# Designing an antibody against a DUF1488 protein

The target is a DUF1488 family protein from Dongia, or possibly one domain of it. Its binding site spans strands, neighboring loops and the edges of helices, mixing charged and hydrophobic side chains.

Target sequence: MLRFLNETPVYNFDLERLRFVGFDRDRHVVCRVTKDAILACTDANDAPASELLKIFERNRRLFEDIASIEHAAGSREEVYIERFHVEHPWFRNVQTRVAVNA

Starting antibody Fv: VH: EVQLVESGGGVVQPGRSLRLSCAASEFTISSYGMHWVRQAPGKGLEWVALIMSGGSYTYYADSVKGRFTISRDNSKNTLYLQMNSLRAEDTAVYYCARFGYSDRRDDTVGEVWGQGTTVTVSS VL: EIVMTQSPAFMSATPGDKVNISCKASQDVPYALNWYQQKPGEAAIFIIQEFGELAPGISPRFSGSGYGTDFTLTINNIESEDAAYYFCLQRYTPVSTFGGGTKVEIK

In silico complex, binder last:
């Protein structure tokens, strides 16, 4: 289970991916979100990095929940969140099932 | 092997122009942000410009903004730096670069720099 | 532009020493700071990426720490091959900026 300390996310301008950090005990887990995954939260086809950061912050809980699910499923110290994670209702609902079974 | 090779450097008078080229091998430049970095003789590194992977966004150091233009030609897999209104302080070795990063999911992007091309601006 | 200030500009160390190099940003750059090593006549190589993580193949004698504006590169048990220039680079903004560099010599 990942803990999140509300650290400021950072956008990688070379690869067009957003990064944020969760913690598994003492270890940080780098969570990477593709531009397309962020845009999946909106109707926009593209956005500058400043708007992508705003979209991420408005949907931060969703990305944190996906990250926790992916980490629990065997992700080690890094998690990738792609468009299909956001668009597939399964990933939004799996968090509830995992929490009930813990 | 993954390579970047710069060309187009030379000796020019102040106020003149040069265009630098950077040919990429074994990777597609349009998939990555691409950078120019320069180093004046006996000095540290100075970041110059970025063109983002989509090509719609470019960024420049304040020292060159308005005088330099980064661009690329995807059909030739080549990055360019158009340098106008050259000044003595633009004298440097110019490197093109793909900045690296590493993660644990095999999405490691190797850092690649060219060997550099020398631009000398003197009267 | 974000100004990156490195200190010291120069230092001399003895093999086995622990060396700290400071890099300070003029404004917040969270964890978006890389460190580079440049030996004389060679291209720079990155040694520390964001979050203070070692680049692949870099000795664990190197470590990076810091968040926000104050960052430190630490070289434990310094060796003669570590003699080089060291640069920080912020990558928080699309206009990246290098620090002025720190020259490390080994006696």
């Amino acid at each position: 289970m990942l803990r999140f300390l509300n650290e400021t996310p950072v956008y990688n301008f070379d690869l067009e991916r957003l990064r944020f950090v969760g913690f598994d005990r003492d270890r940080h887990v780098v969570c990477r979100v593709t531009k397309d995954a962020i845009l999946a939260c909106t109707d926009a086809n593209d956005a500058p990095a400043s708007e992508l950061l705003k979209i991420f912050e408005r949907n931060r809980r969703l990305f944190e929940d996906i990250a926790s699910i992916e980490h629990a499923a065997g992700s080690r110290e890094e998690v990738y969140i792609e468009r299909f994670h956001v668009e597939h209702p399964w990933f939004r609902n799996v968090q509830t099932r995992v929490a009930v079974n813990a | 092997e993954v390579q970047l090779v710069e060309s187009g450097g030379g000796v020019v008078q102040p106020g003149r122009s040069l265009r630098l080229s950077c040919a990429a091998s074994e990777f597609t430049i349009s998939s990555y942000g691409m950078h120019w970095v320069r180093q004046a003789p006996g000095k540290g590194l100075e970041w110059v410009a970025l063109i983002m992977s989509g090509g719609s966004y470019t960024y420049y150091a304040d020292s060159v903004k308005g005088r330099f233009t980064i661009s690329r030609d995807n059909s030739k897999n080549t990055l360019y730096l158009q340098m106008n209104s050259l000044r003595a302080e633009d004298t440097a070795v110019y490197y093109c670069a793909r900045f690296g990063y590493s993660d644990r999911r095999d999405d490691t992007v190797g850092e690649v720099w060219g060997q550099g091309t020398t631009v000398t601006v003197s009267s | 532009e974000i100004v990156m200030t490195q200190s010291p500009a120069f230092m001399s160390a003895t093999p086995g020493d622990k060396v700290n190099i400071s890099c300070k940003a003029s404004q917040d750059v969270p964890y978006a700071l890389n460190w580079y090593q440049q030996k004389p006549g060679e291209a720079a190589i990155f040694i520390i990426q964001e979050f203070g993580e070692l680049a692949p193949g870099i000795s664990p004698r190197f470590s990076g720490s810091g968040y926000g504006t104050d960052f430190t590169l630490t070289i434990n048990n310094i060796e003669s091959e570590d003699a080089a220039y060291y640069f920080c680079l912020q990558r928080y903004t699309p206009v990246s900026t290098f620090g002025g560099g720190t020259k490390v010599e080994i006696k």

All structures and binding outcomes here are computed predictions, not laboratory measurements. Numbering is sequential along each chain. Antibody residues are marked VH or VL, and unmarked residues belong to the target. Each design is compared with the parent sequence, the best design so far.

## VH Tyr105, VL Thr91 and VL Ala94

What happens with tyrosine in place of VH Arg105 (CDR-H3), threonine in place of VL Arg91 and alanine in place of VL Pro94 (both CDR-L3)?

Prediction: The design scores level with the parent sequence, which stays. VH Tyr105 keeps the Tyr80 contact and adds hydrogen bonds to Arg76 and the Glu78 backbone. VL Thr91 gives up a salt bridge to Asp14, perhaps offsetting that gain.

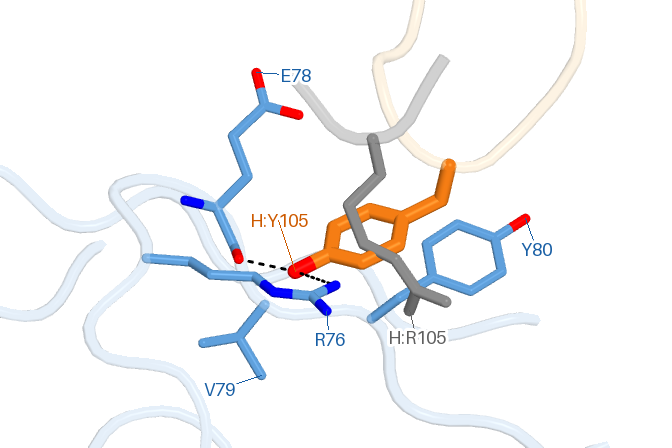
VH Arg105 (gray) becomes tyrosine (orange) beside target Arg76, Glu78, Val79 and Tyr80 (blue). Throughout, dashed lines are the polar contacts of just the one model drawn; the discussion ignores those that don't recur across predictions.

## VH Glu52 and VH Ser54

How does CDR-H2 fare with glutamate in place of VH Met52 and serine in place of VH Gly54?

Prediction: The pair is predicted to improve binding and is carried forward. Methionine lies against Phe13 and Glu16, whereas glutamate forms a salt bridge with Lys35, which may outweigh repulsion from Glu16. VH Ser54 only grazes the target.

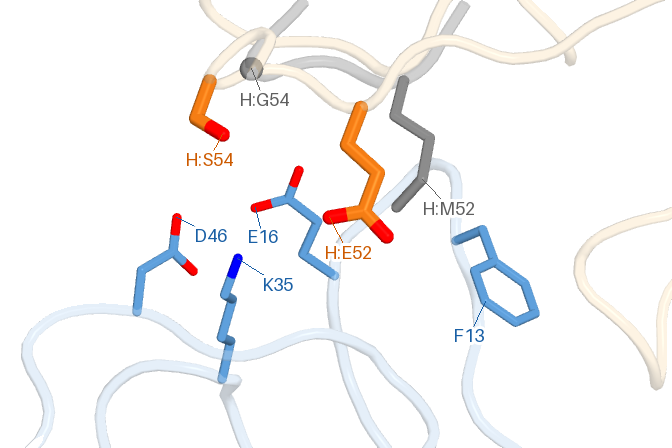
VH Glu52 and Ser54 near target Phe13, Glu16, Lys35 and Asp46.

## VH Leu105, VL Val51 and VL Met94

What about leucine in place of VH Arg105, valine in place of VL Phe51 (CDR-L2) and methionine in place of VL Pro94?

Prediction: This design scores far below the parent sequence, with no reliable placement on the target. Leucine cannot reproduce arginine's salt bridge to Glu82, and valine may be too short to replace phenylalanine against Val21 and Val30.

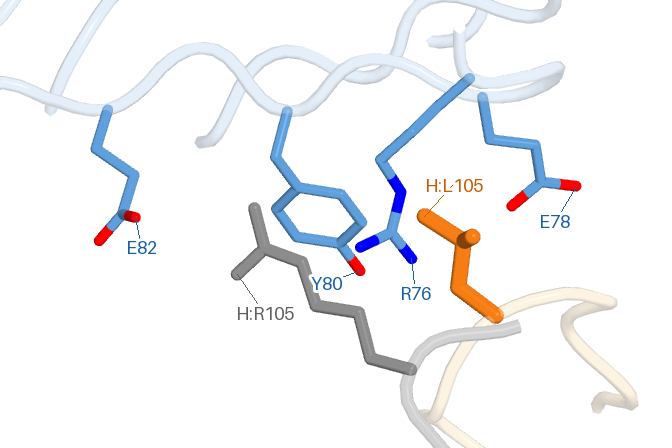
VH Leu105 with target Arg76, Glu78, Tyr80 and Glu82.

## VH Asp52 and VL His94

What follows from aspartate in place of VH Glu52 and histidine in place of VL Pro94?

Prediction: These mutations are predicted to impair binding. The shorter acid loses the Lys35 salt bridge yet remains near Glu16, plausibly keeping the cost without the benefit. Histidine, like proline, rests on Phe13.

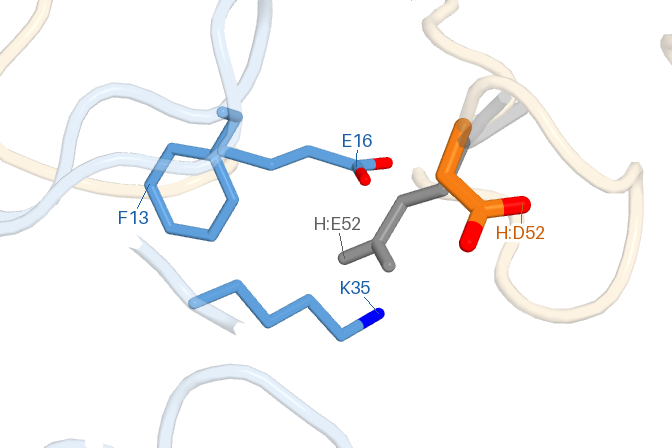
VH Asp52 with target Phe13, Glu16 and Lys35.

## VH Phe50, Trp59 and Phe101

How do phenylalanine in place of VH Leu50, tryptophan in place of VH Tyr59 (both CDR-H2) and phenylalanine in place of VH Tyr101 (CDR-H3) compare?

Prediction: The design scores about the same, so the parent sequence stands. VH Phe50 still meets Phe13, while VH Trp59 finds no stable contact. VH Phe101 keeps Leu15 but loses hydrogen bonds to Arg19 and Arg32, suggesting that tyrosine's hydroxyl is dispensable.

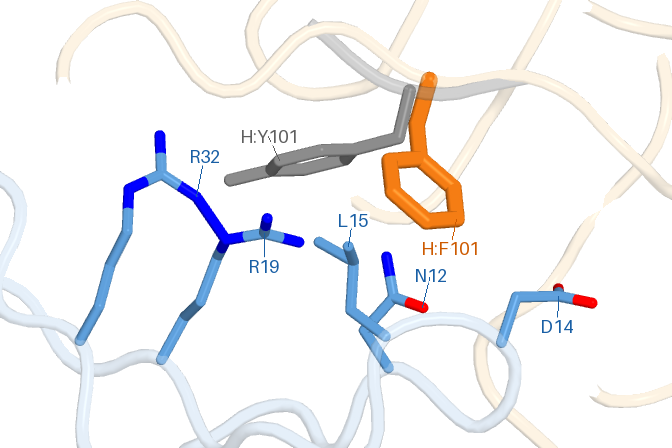
VH Phe101 among target Asn12, Asp14, Leu15, Arg19 and Arg32.

## VH Thr56, VH Leu104 and VL Val93

What comes of threonine in place of VH Ser56 (CDR-H2), leucine in place of VH Arg104 (CDR-H3) and valine in place of VL Thr93 (CDR-L3)?

Prediction: The design scores below the parent sequence, and its position is uncertain. The old serine and threonine only brush the target, so losing arginine's salt bridge to Glu77 is a possible cause.

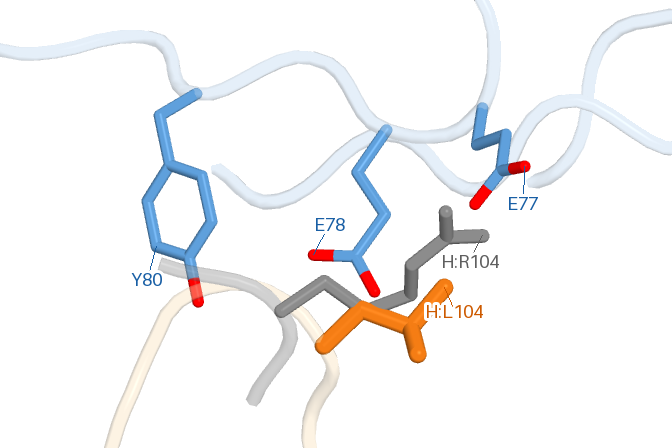
VH Leu104 with target Glu77, Glu78 and Tyr80.

## VH Lys104 and VL Met94

What if we put lysine in place of VH Arg104 and methionine in place of VL Pro94?

Prediction: The pair is predicted to impair binding, and no dependable complex emerges. Lysine preserves the charge that pairs with Glu77, so arginine's shape may matter, or methionine may fit poorly beside Phe13.

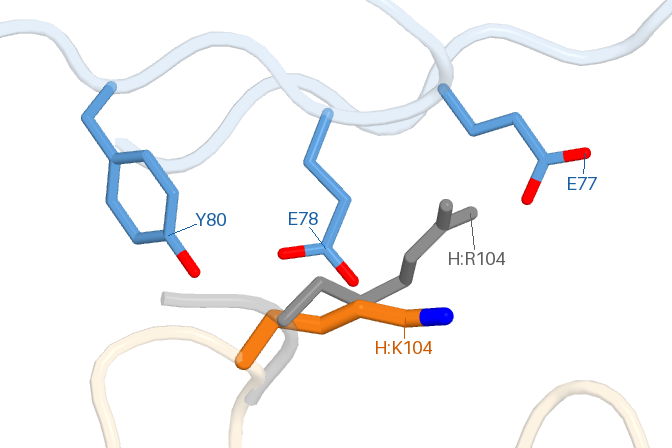
VH Lys104 with target Glu77, Glu78 and Tyr80.

## VH Ala54, Ser57 and Lys104

How about alanine in place of VH Ser54, serine in place of VH Tyr57 (CDR-H2) and lysine in place of VH Arg104?

Prediction: This combination falls far below the parent sequence, without a trustworthy placement. Serine removes the ring covering Ala47 and Pro48, which may explain a steeper drop than in the previous lysine design.

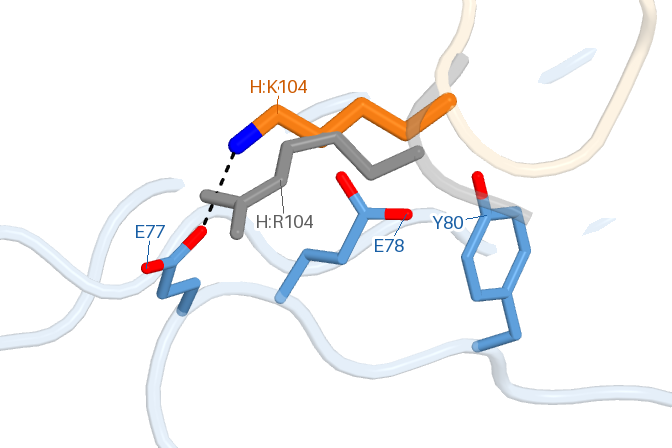
VH Lys104 and target Glu77, Glu78 and Tyr80.

## VH Trp59, Arg101 and Glu103

What results from tryptophan in place of VH Tyr59, arginine in place of VH Tyr101 and glutamate in place of VH Asp103 (CDR-H3)?

Prediction: Together they are predicted to impair binding severely, and the arrangement is unresolved. Arginine replaces a ring that lies on Leu15 and hydrogen-bonds to Arg19 and Arg32, so repulsion between positive charges is a reasonable suspicion.

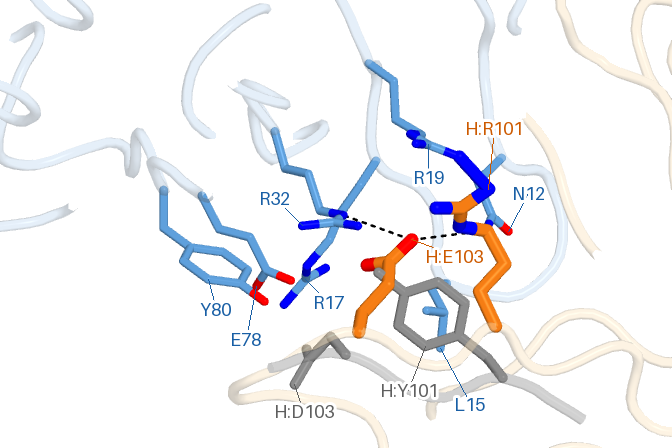
VH Arg101 and Glu103 with target Leu15, Arg17, Arg19 and Arg32.

## VL Glu31 and VL Asn50

What is the effect of glutamate in place of VL Tyr31 (CDR-L1) and asparagine in place of VL Glu50 (CDR-L2)?

Prediction: Binding is predicted to hold steady, and the parent sequence remains. Tyrosine's packing on Val10 and hydrogen bond to the Arg19 backbone fade, as does VL Glu50's salt bridge to Arg19. The contacts do not explain this tolerance.

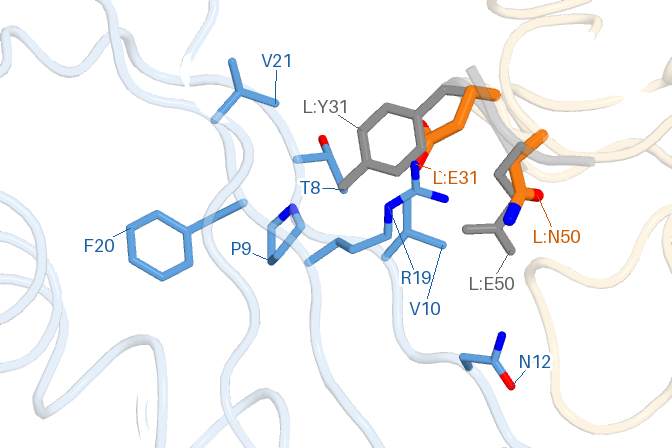
VL Glu31 and Asn50 near target Val10, Asn12 and Arg19.

## VH Trp59 and VH Gly104

Where do tryptophan in place of VH Tyr59 and glycine in place of VH Arg104 leave us?

Prediction: The design scores below the parent sequence. Tryptophan, like tyrosine, only skims Phe13. Glycine loses the Glu77 salt bridge and Glu78 packing, and may also loosen the loop.

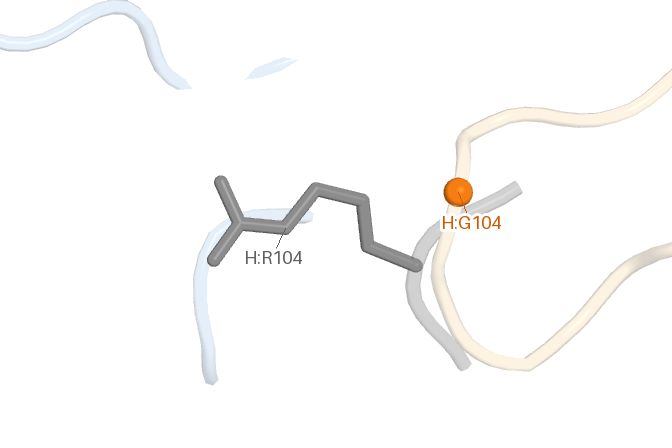
VH Gly104, with the old binder overlaid on the new pose and no target residue close enough to draw.

## VH Ala33, VH Glu103 and VL Ala94

What happens with alanine in place of VH Gly33 (CDR-H1), glutamate in place of VH Asp103 and alanine in place of VL Pro94?

Prediction: The design scores above the parent sequence and replaces it. Glutamate keeps aspartate's salt bridge to Arg17, adds one to Arg32, hydrogen-bonds to Tyr80 and lies against Leu15. Its extra reach is the likeliest explanation, since both alanines largely preserve the old contacts.

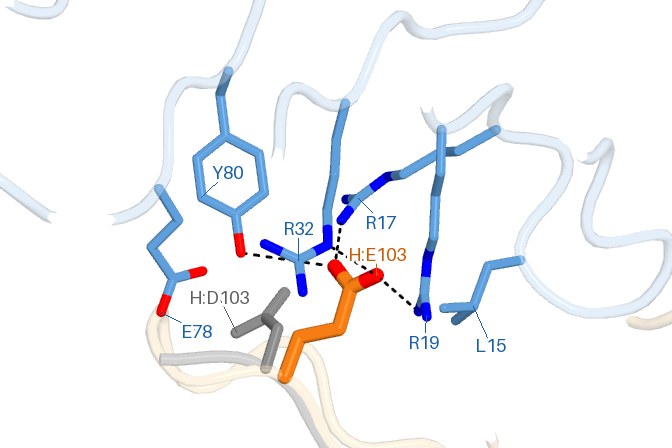
VH Glu103 among target Leu15, Arg17, Arg32 and Tyr80.

## VH His105, VL Ile31 and VL Phe94

How do histidine in place of VH Arg105, isoleucine in place of VL Tyr31 and phenylalanine in place of VL Ala94 fare?

Prediction: They are predicted to impair binding. VL Phe94 reaches beyond Phe13 to Ala49, Ser50 and Leu53. However, histidine loses the Glu82 salt bridge, and isoleucine loses Val10 packing and the hydrogen bond to the Arg19 backbone.

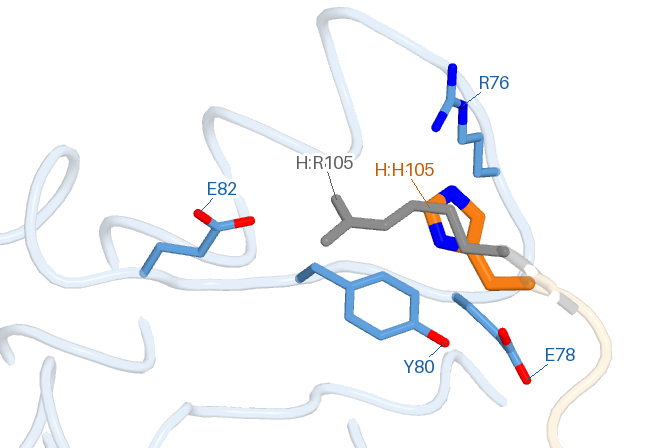
VH His105 with target Arg76, Glu78, Tyr80 and Glu82.

## VH Tyr104, VH Met105 and VL Val91

What about tyrosine in place of VH Arg104, methionine in place of VH Arg105 and valine in place of VL Arg91?

Prediction: This design lands below the parent sequence. Salt bridges to Glu77, Glu78, Glu82 and Asp14 disappear, along with packing on Tyr80. Tyrosine's backbone hydrogen bond with Glu78 apparently cannot compensate.

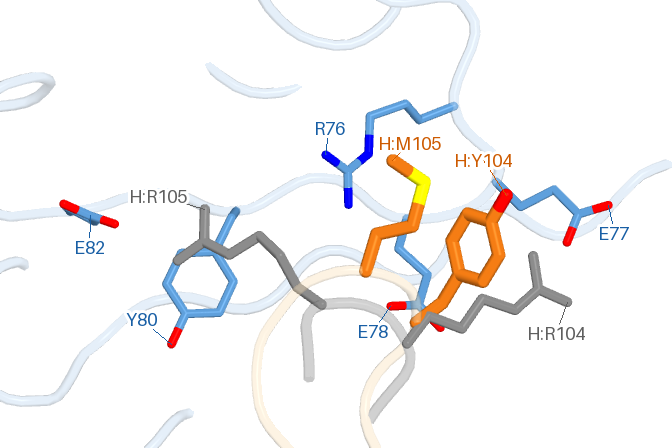
VH Tyr104 and Met105 with target Glu77, Glu78, Tyr80 and Glu82.

## VL Arg50 and VL Leu94

What follows from arginine in place of VL Glu50 and leucine in place of VL Ala94?

Prediction: The pair is predicted to impair binding. The Arg19 salt bridge gives way to a positive charge beside Arg19 and Arg32, a probable penalty. Leucine adds packing on Ala49, Ser50 and Leu53, but VH His35 loses its hydrogen bond to Asp14.

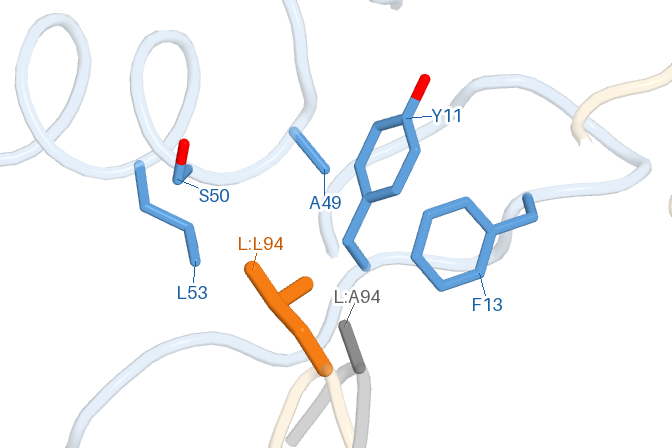
VL Leu94 near target Phe13, Ala49, Ser50 and Leu53, with the old binder overlaid on the new pose.

## VH Ile50 and VH Trp57

How do isoleucine in place of VH Leu50 and tryptophan in place of VH Tyr57 compare?

Prediction: The design scores alongside the parent sequence, which is retained. Tryptophan still covers Ala47 and Pro48 and adds a hydrogen bond to the Ala47 backbone, while isoleucine has less contact with Phe13.

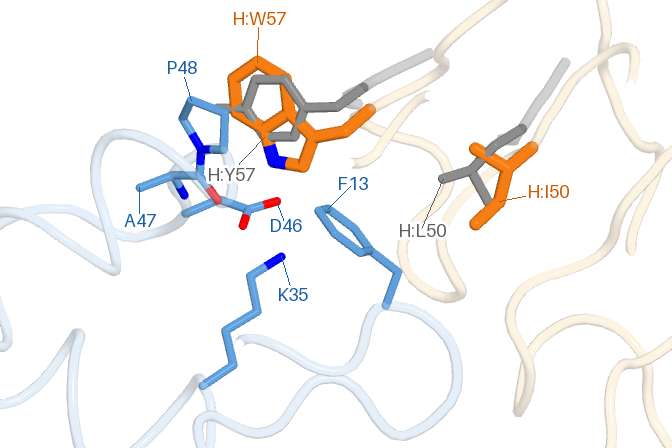
VH Ile50 and Trp57 near target Phe13, Ala47 and Pro48.

## VL Lys30 and VL Thr91

What comes of lysine in place of VL Pro30 (CDR-L1) and threonine in place of VL Arg91?

Prediction: These mutations are predicted to improve binding and enter the parent sequence. Lysine keeps Val10 but loses Thr8, and threonine surrenders the Asp14 salt bridge. VH Tyr59 settles against Phe13, yet the contacts offer no clear explanation.

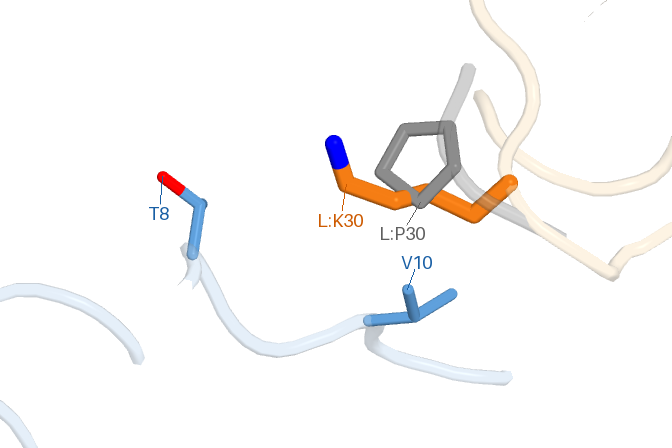
VL Lys30 with target Thr8 and Val10.

## VH Pro52, Pro104 and Asn109

What results from proline in place of VH Glu52, proline in place of VH Arg104 and asparagine in place of VH Val109 (CDR-H3)?

Prediction: The design scores above the parent sequence and is carried forward. VH Pro52 loses the Lys35 salt bridge but removes the like charge beside Glu16. VH Arg104 by now only brushes Tyr80, whereas proline rests against Glu78 and may stiffen the loop. Neither residue at VH 109 makes steady contact.

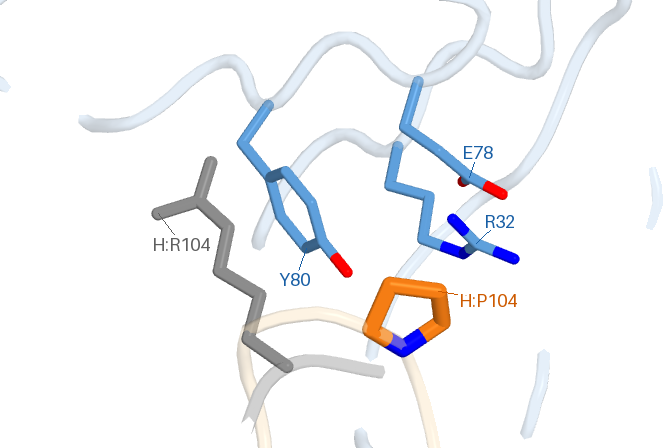
VH Pro104 with target Arg32, Glu78 and Tyr80.

## What the target wants from a binder

That last design is the best overall, scoring far above the start with a confidently predicted interface.

Final sequence: VH: EVQLVESGGGVVQPGRSLRLSCAASEFTISSYAMHWVRQAPGKGLEWVALIPSSGSYTYYADSVKGRFTISRDNSKNTLYLQMNSLRAEDTAVYYCARFGYSEPRDDTNGEVWGQGTTVTVSS VL: EIVMTQSPAFMSATPGDKVNISCKASQDVKYALNWYQQKPGEAAIFIIQEFGELAPGISPRFSGSGYGTDFTLTINNIESEDAAYYFCLQTYTAVSTFGGGTKVEIK

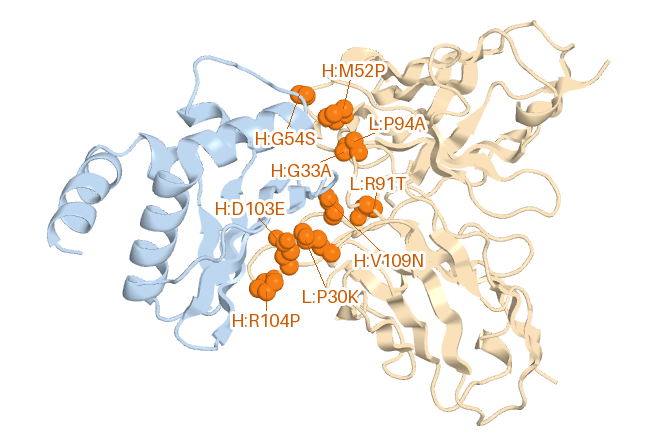
The final complex, with the target pale blue, the binder pale orange and mutated side chains as orange spheres.

Because mutations come in groups, individual credit remains an inference. The predictions favor acids facing the target's arginines: VH Glu103 for Arg17 and Arg32, VH Asp106 for Arg17 and, less critically, VL Glu50 for Arg19. Hydrogen-bonding side chains at VH 35, 53 and 54 meet Asp14, Glu16 and Asp46.

They also favor aromatic rings at VH 57 over Ala47 and Pro48 and at VH 101 over Leu15. VH Leu50 and a compact VL Ala94 flank Phe13, VL Tyr31 and Tyr92 cover Val10, and VH Arg105 rests on Tyr80. Proline appears to suit VH 52 and 104.

The predictions argue against positive charge at VH 101 or VL 50, aspartate at VH 52, a small residue at VH 57 and bulk at VL 94, where added packing never accompanies better predicted binding.